Side-chain edits in a minibinder against 5-oxoprolinase subunit A 1

Target, 5-oxoprolinase subunit A 1: MKIGINSDMGEGFGNYRICDDEALMSIVSSANVACGFHAGDPIIMDRMVRLAKQKGVEVGAHPGLPDLLGFGRRVIQMDAAELEKHMVYQIGALQAIAANAGHRVTHVSFHAAMGNMVNADPDMADVVARAIATINRDFIVFSQPDAEIVRAARKVGLRTLTLFLADRAYDENGHLVSRKLPNSVVTSTEAVAERVKRFLDSGTVQTIEGKSIKVEARSILIHSDTPGSVNLAGTVRRVIEQGGGEVTPATVLLN

Starting minibinder, 63 residues: VAKDVPNDDQNERLFELREEWLEENVGPPNRIATAAEEAGYKAFLHAVHDEFLRQQAEEAARQ

The two are predicted to dock like this:
Amino acid sequence: MKIGINSDMGEGFGNYRICDDEALMSIVSSANVACGFHAGDPIIMDRMVRLAKQKGVEVGAHPGLPDLLGFGRRVIQMDAAELEKHMVYQIGALQAIAANAGHRVTHVSFHAAMGNMVNADPDMADVVARAIATINRDFIVFSQPDAEIVRAARKVGLRTLTLFLADRAYDENGHLVSRKLPNSVVTSTEAVAERVKRFLDSGTVQTIEGKSIKVEARSILIHSDTPGSVNLAGTVRRVIEQGGGEVTPATVLLN
Amino acid sequence: VAKDVPNDDQNERLFELREEWLEENVGPPNRIATAAEEAGYKAFLHAVHDEFLRQQAEEAARQ
């Protein structure tokens, strides 16, 4: 069985760091690199791209709202055209940095509130998907299944990679439990190992209500800001490999 | 974690301090921060981050 591991990376600025990105880069097959709006800056972005090249990891753009202070998690109102331009700017910045480092950008993965907007709003999803396809028809869009951005991406001929978020609780409708609610983030290595093993065995997750639901996914995500994220990501990789699986880059998975 | 990264407890506290700072200095969500607010935030968060790393170095030196 072939499956990916991905994580958000480079989500600091200046000397500020939230995670050992180098350690994560040794574990994942795809890195979602912050593009300077919610987090990241040109120096960090260059470092992430060069680390990914060195480690053989695929790089994707991780665009967010222009909200460094809120880590891109605050609701900021904007129309579809504004959202599109913020995304395009960020993708372009990372592409230029990657090209300069002799690497390339292969996917787009939306951060937090920007992701929520394109996952829920069909008009925004359509505008954004068309823009991604215009930039590069070979980009892969990473998102949760049943999201509007997945529908919109497929409509314009973009490939999609659906995700299982091993460090987040799901509700019975298949949505992520709000970070504001207790137990919304799964931080136990034992719990993550059990969740990943169950997902690999049956394609299911136990919801916060105790129900079993199906999750259609080809890659497993751990957020870099989850406590113990490096250890959790390593646990994900170990469980995959112990089960006879192969951690596989997104471009190979979808080839 | 030795690579200029706060430990997990420090990171959790840093995110809490960030939210408090936003409440006190920027106020309710739904707008883009001003350049002055952004500069103040960066200075604040770097100061907290540097203090946490100094605490790690001090603890490591005692071991």

The site consists mostly of target loops, spanning F13 to D20, P66 to I76 and D225 to G228. The binder meets them with two helices, the connecting loop and its N-terminal segment. All structures are computed models, and every binding outcome is a prediction drawn from them rather than a measurement.

The first candidate, P6E, likely makes a much looser binder than the start. P6, in the binder's N-terminal loop, only grazes target R17, and with glutamate the model finds no reliable placement for the binder. So slight a contact does not explain the loss, although proline's rigidity may help shape the loop. The start is retained.

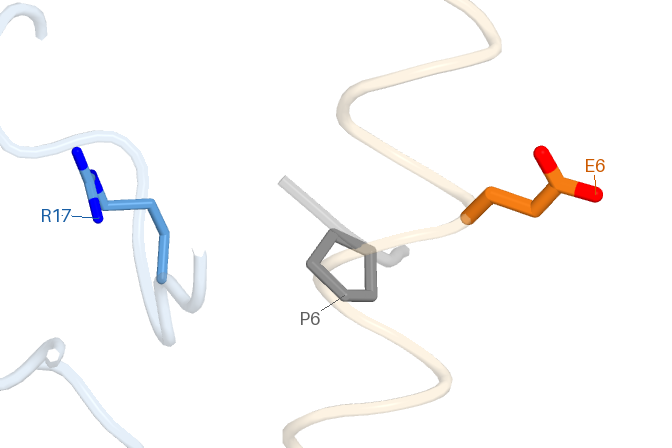
P6E is shown near target R17, with the old side chain gray, the new one orange and the target blue. Throughout, dashed lines are the polar contacts of just the one model drawn; some don't hold up in repeat predictions, and the text doesn't count them.

Incorporating A2P and A33P, both in binder loops, is predicted to boost affinity over the start. P2 rests against target D20, whereas A2 has no stable contact, and P33 keeps alanine's contact with target L69, which binder W21 now also reaches. The prolines may stiffen their loops in useful shapes, but neither can be credited alone. This becomes the best design so far.

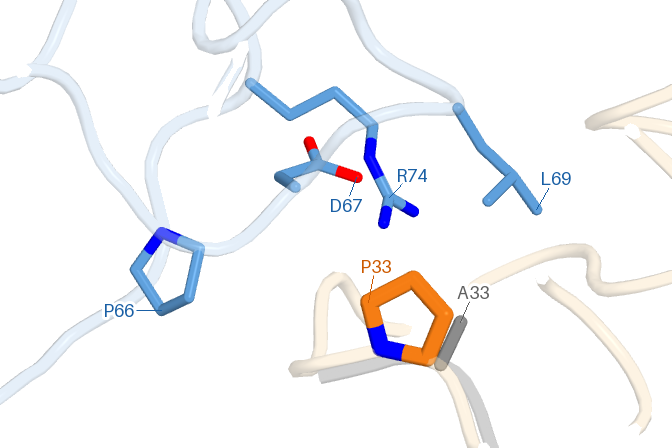
A33P is shown with target P66, D67, L69 and R74.

The N11D variant is likely to bind far less avidly than the best design so far. N11, in the binder's first helix, lies against target I18 and hydrogen-bonds to its backbone; the variant has no dependable pose. Aspartate adds a charge and cannot donate a side-chain hydrogen bond, either of which could account for the loss. The edit is dropped.

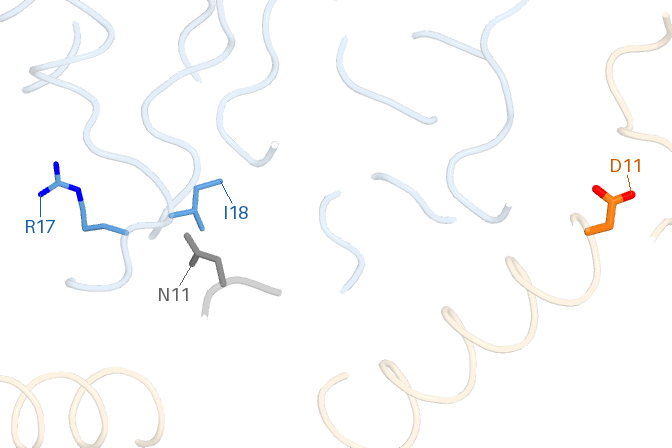
N11D is overlaid on the earlier pose, beside target R17 and I18.

For H46L, in the binder's second helix, the model expects binding to rise. Leucine gives up histidine's hydrogen bond to the backbone of target F13 but still sits against target F13 and Y16, suggesting that these rings suit a nonpolar neighbor. Elsewhere, binder R18 trades a hydrogen bond to target Y16 for contact with target L69. H46L is carried forward.

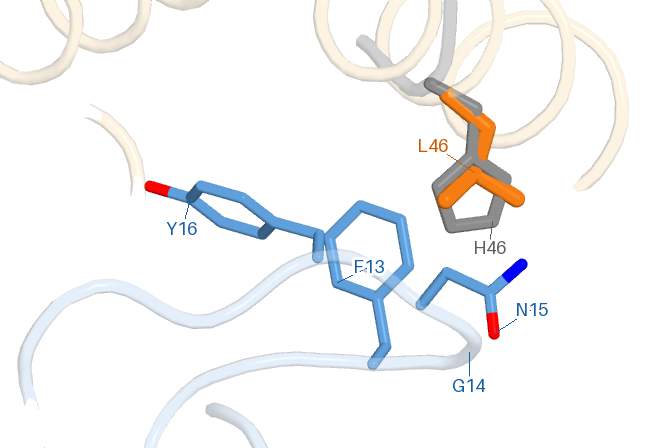
H46L is shown with target F13, G14, N15 and Y16.

The prediction is that L45N leaves binding about unchanged. In the binder's second helix, asparagine touches target F13 and Y16 just as leucine does. Binder H49 gains a hydrogen bond to the backbone of target N15 while binder F15 loses contact with target F71, changes that may offset each other. The best design so far keeps leucine.

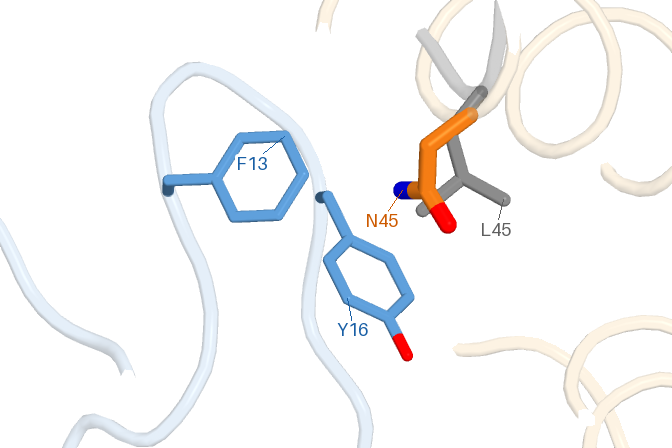
L45N is shown with target F13 and Y16.

N30D likely makes the binder looser than the best design so far. N30, in the binder's connecting loop, contacts target R74 and hydrogen-bonds to the backbone of target V75. Aspartate forms a salt bridge with R74 but loses the backbone bond, which appears to be the more valuable interaction. Asparagine stays.

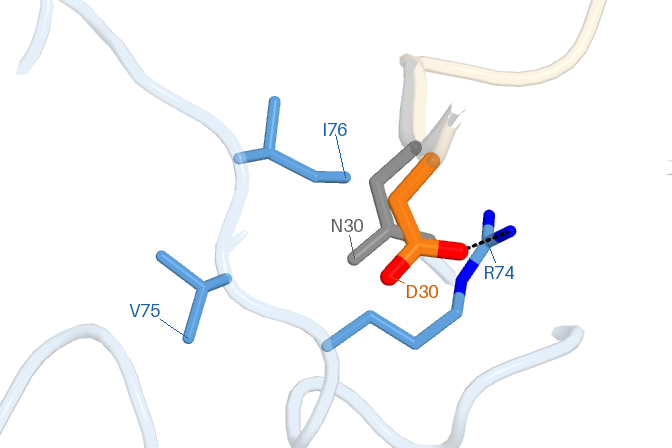
N30D is shown with target R74, V75 and I76.

Incorporating D8L and N11Y in the first helix is expected to reduce affinity sharply. Binder D8 lies against target P227 and hydrogen-bonds to the backbone of target G228, as binder N11 does to that of target I18. The variant cannot be placed with confidence. Larger, less polar side chains probably disrupt these bonds, though the two effects are not separated. Both edits are discarded.

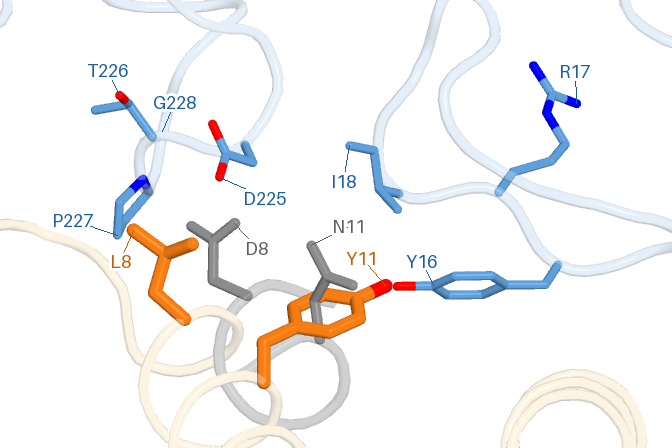
N11Y and D8L are overlaid on the earlier pose, among target Y16 to I18 and D225 to G228.

The F15R variant is likely to bind much less avidly than the best design so far. Binder F15, in the first helix, rests against target F71 and D225, and arginine yields no trustworthy complex. Despite the nearby acidic group, this patch seems to prefer a ring to a flexible, positively charged chain. Phenylalanine is retained.

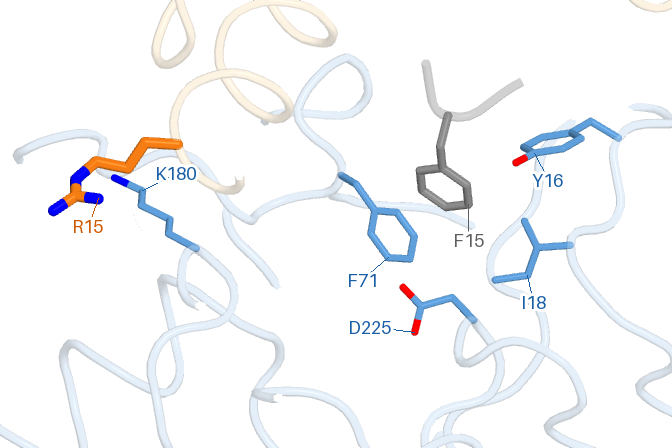
F15R is overlaid on the earlier pose, with target Y16, I18, F71, K180 and D225.

For H49S, the model expects binding to fall. H49, in the binder's second helix, lies against target N15 and Y16, whereas serine only brushes Y16. It is probably too short to cover this surface, and the edit is not kept.

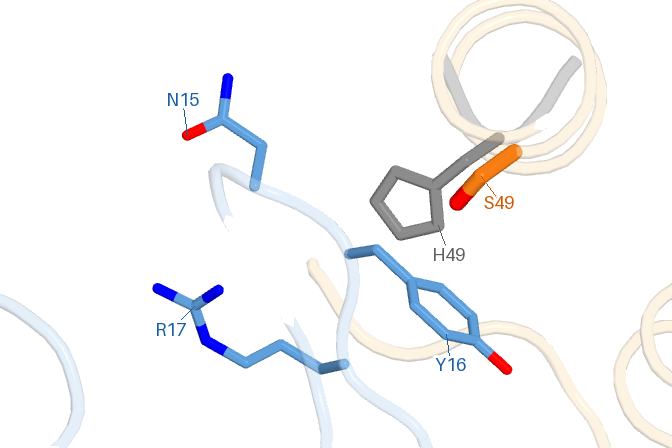
H49S is shown with target N15, Y16 and R17.

Together, F15A and H49R are predicted to weaken binding greatly. The original residues contact target F71 and D225, and target N15 and Y16, respectively; the candidate has no convincing pose. Losing the phenyl ring is a plausible cause, but H49R may contribute as well. Neither edit goes forward.

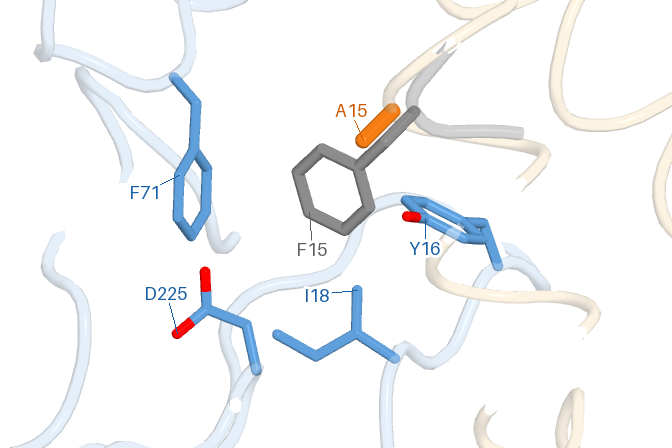
F15A is overlaid on the earlier pose, with target Y16, I18, F71 and D225.

F15Q likely makes the binder far looser than the best design so far. With glutamine replacing the ring that meets target F71 and D225, the binder's placement is again uncertain. Because glutamine is neutral, the result suggests that lost aromatic packing matters even without an added charge. The edit is set aside.

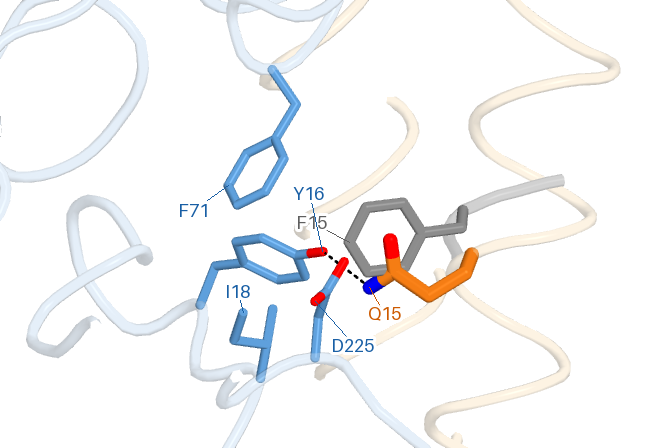
F15Q is shown with target Y16, I18, F71 and D225.

Incorporating L22V in the binder's first helix is predicted to boost affinity. Valine keeps leucine's contacts with target L69 and R74. Binder H49 regains a hydrogen bond to the backbone of target R17, while binder L14 loses contact with target Y16, and binder W21 and E38 with target L69. The smaller side chain may let the binder settle differently, but the contacts offer no clear explanation. L22V joins the best design so far.

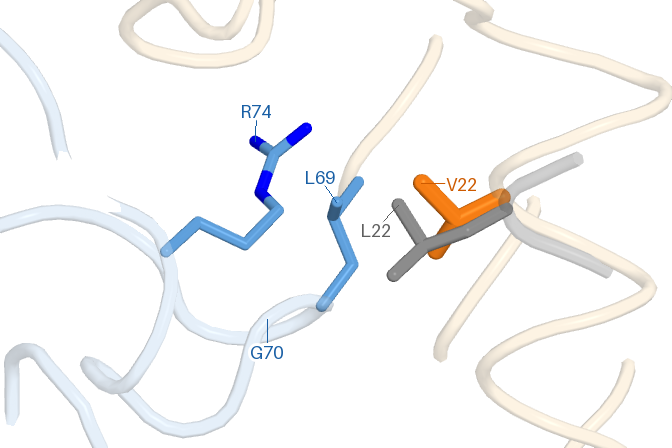
L22V is shown with target L69, G70 and R74.

The candidate combining R31I and L46A is likely to bind far less avidly than the best design so far. Binder R31, in the connecting loop, hydrogen-bonds through its backbone to target R74, and binder L46 covers target F13 and Y16. No reliable pose emerges for the variant. Alanine may leave those rings poorly covered, or branched isoleucine may distort the loop. Both edits are dropped.

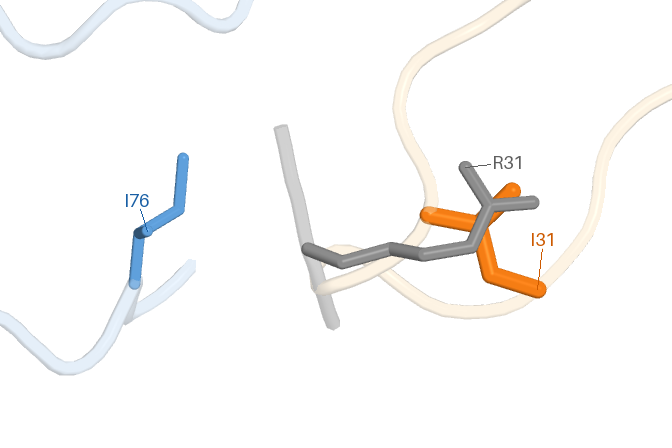
R31I is shown with target I76.

For Y41F, in the binder's second helix, the model expects binding to rise. Both rings sit against target F13, L68 and L69, a nonpolar patch where tyrosine's hydroxyl is probably costly to bury. Binder F15 also reaches target I18, binder R18 hydrogen-bonds to the backbone of target L68, and binder W21 returns to target L69. Y41F is carried forward.

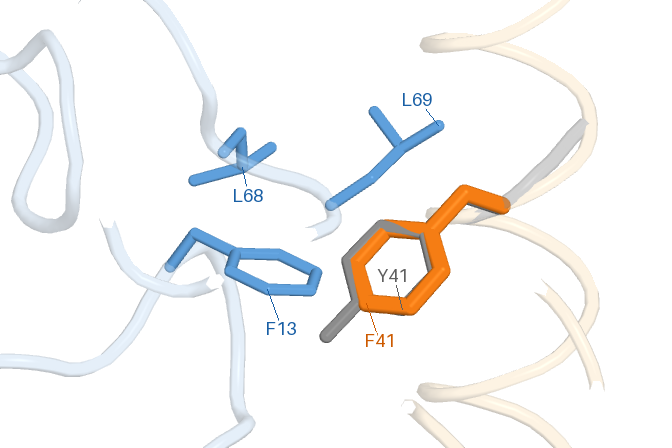
Y41F is shown with target F13, L68 and L69.

The prediction is that F15W leaves binding essentially unchanged. Tryptophan keeps the contact with target F71 but loses those with target I18 and D225. Alongside the other edits here, this suggests that an aromatic ring against F71 is what matters most. The best design so far keeps phenylalanine.

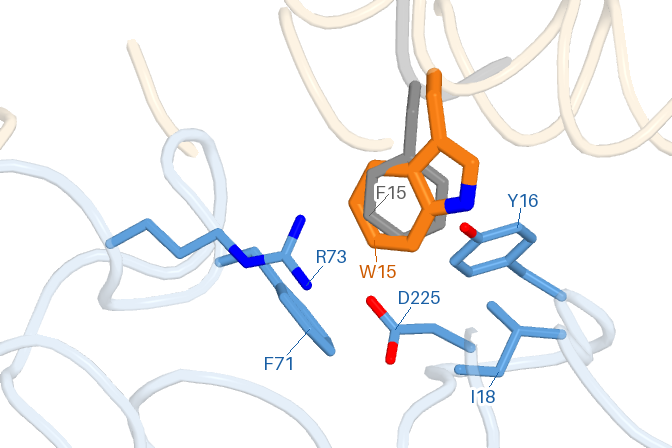
F15W is shown with target Y16, I18, F71, R73 and D225.

P2S with E12I likely makes the binder neither tighter nor looser than the best design so far. Serine retains little of proline's contact with target D20, while isoleucine in the first helix reaches target P227, where glutamate has no steady partner. The changes may cancel, or both may be minor. Neither is adopted.

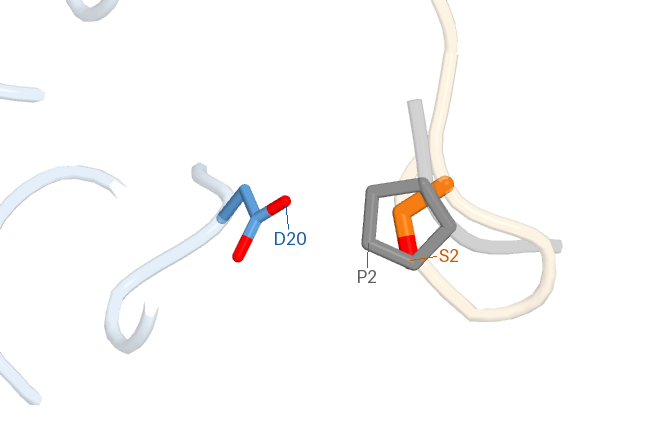
P2S is shown with target D20.

The best design overall carries A2P, L22V, A33P, Y41F and H46L. Its interface is modeled with confidence, and it is predicted to bind far better than the start.

Final sequence: VPKDVPNDDQNERLFELREEWVEENVGPPNRIPTAAEEAGFKAFLLAVHDEFLRQQAEEAARQ

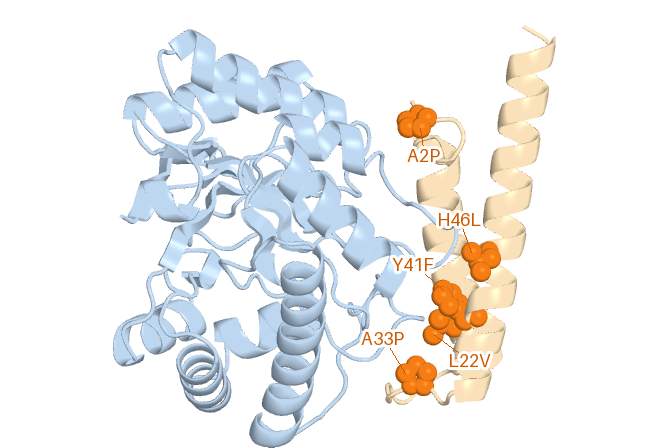
The whole final complex is shown with the target pale blue, the binder pale orange and side chains that differ from the start as orange spheres.

The predictions favor nonpolar cover for the target's aromatic and leucine side chains. On the binder, that means an aromatic ring at position 15 against target F71, phenylalanine at 41 against target F13, L68 and L69, leucine at 46 against target F13 and Y16, and valine at 22 beside target L69. Histidine is preferred to serine at 49, while 45 accepts either leucine or asparagine. Proline is favored at 6, and at 2 and 33 as a pair.

Around this core, the predictions favor keeping the binder's polar residues that lie along the target backbone: N11, N30 and, less certainly, D8, which is never edited alone. They argue against acidic replacements at binder positions 6, 11 and 30, even where a salt bridge forms, against arginine or glutamine at 15, and against combining R31I with L46A.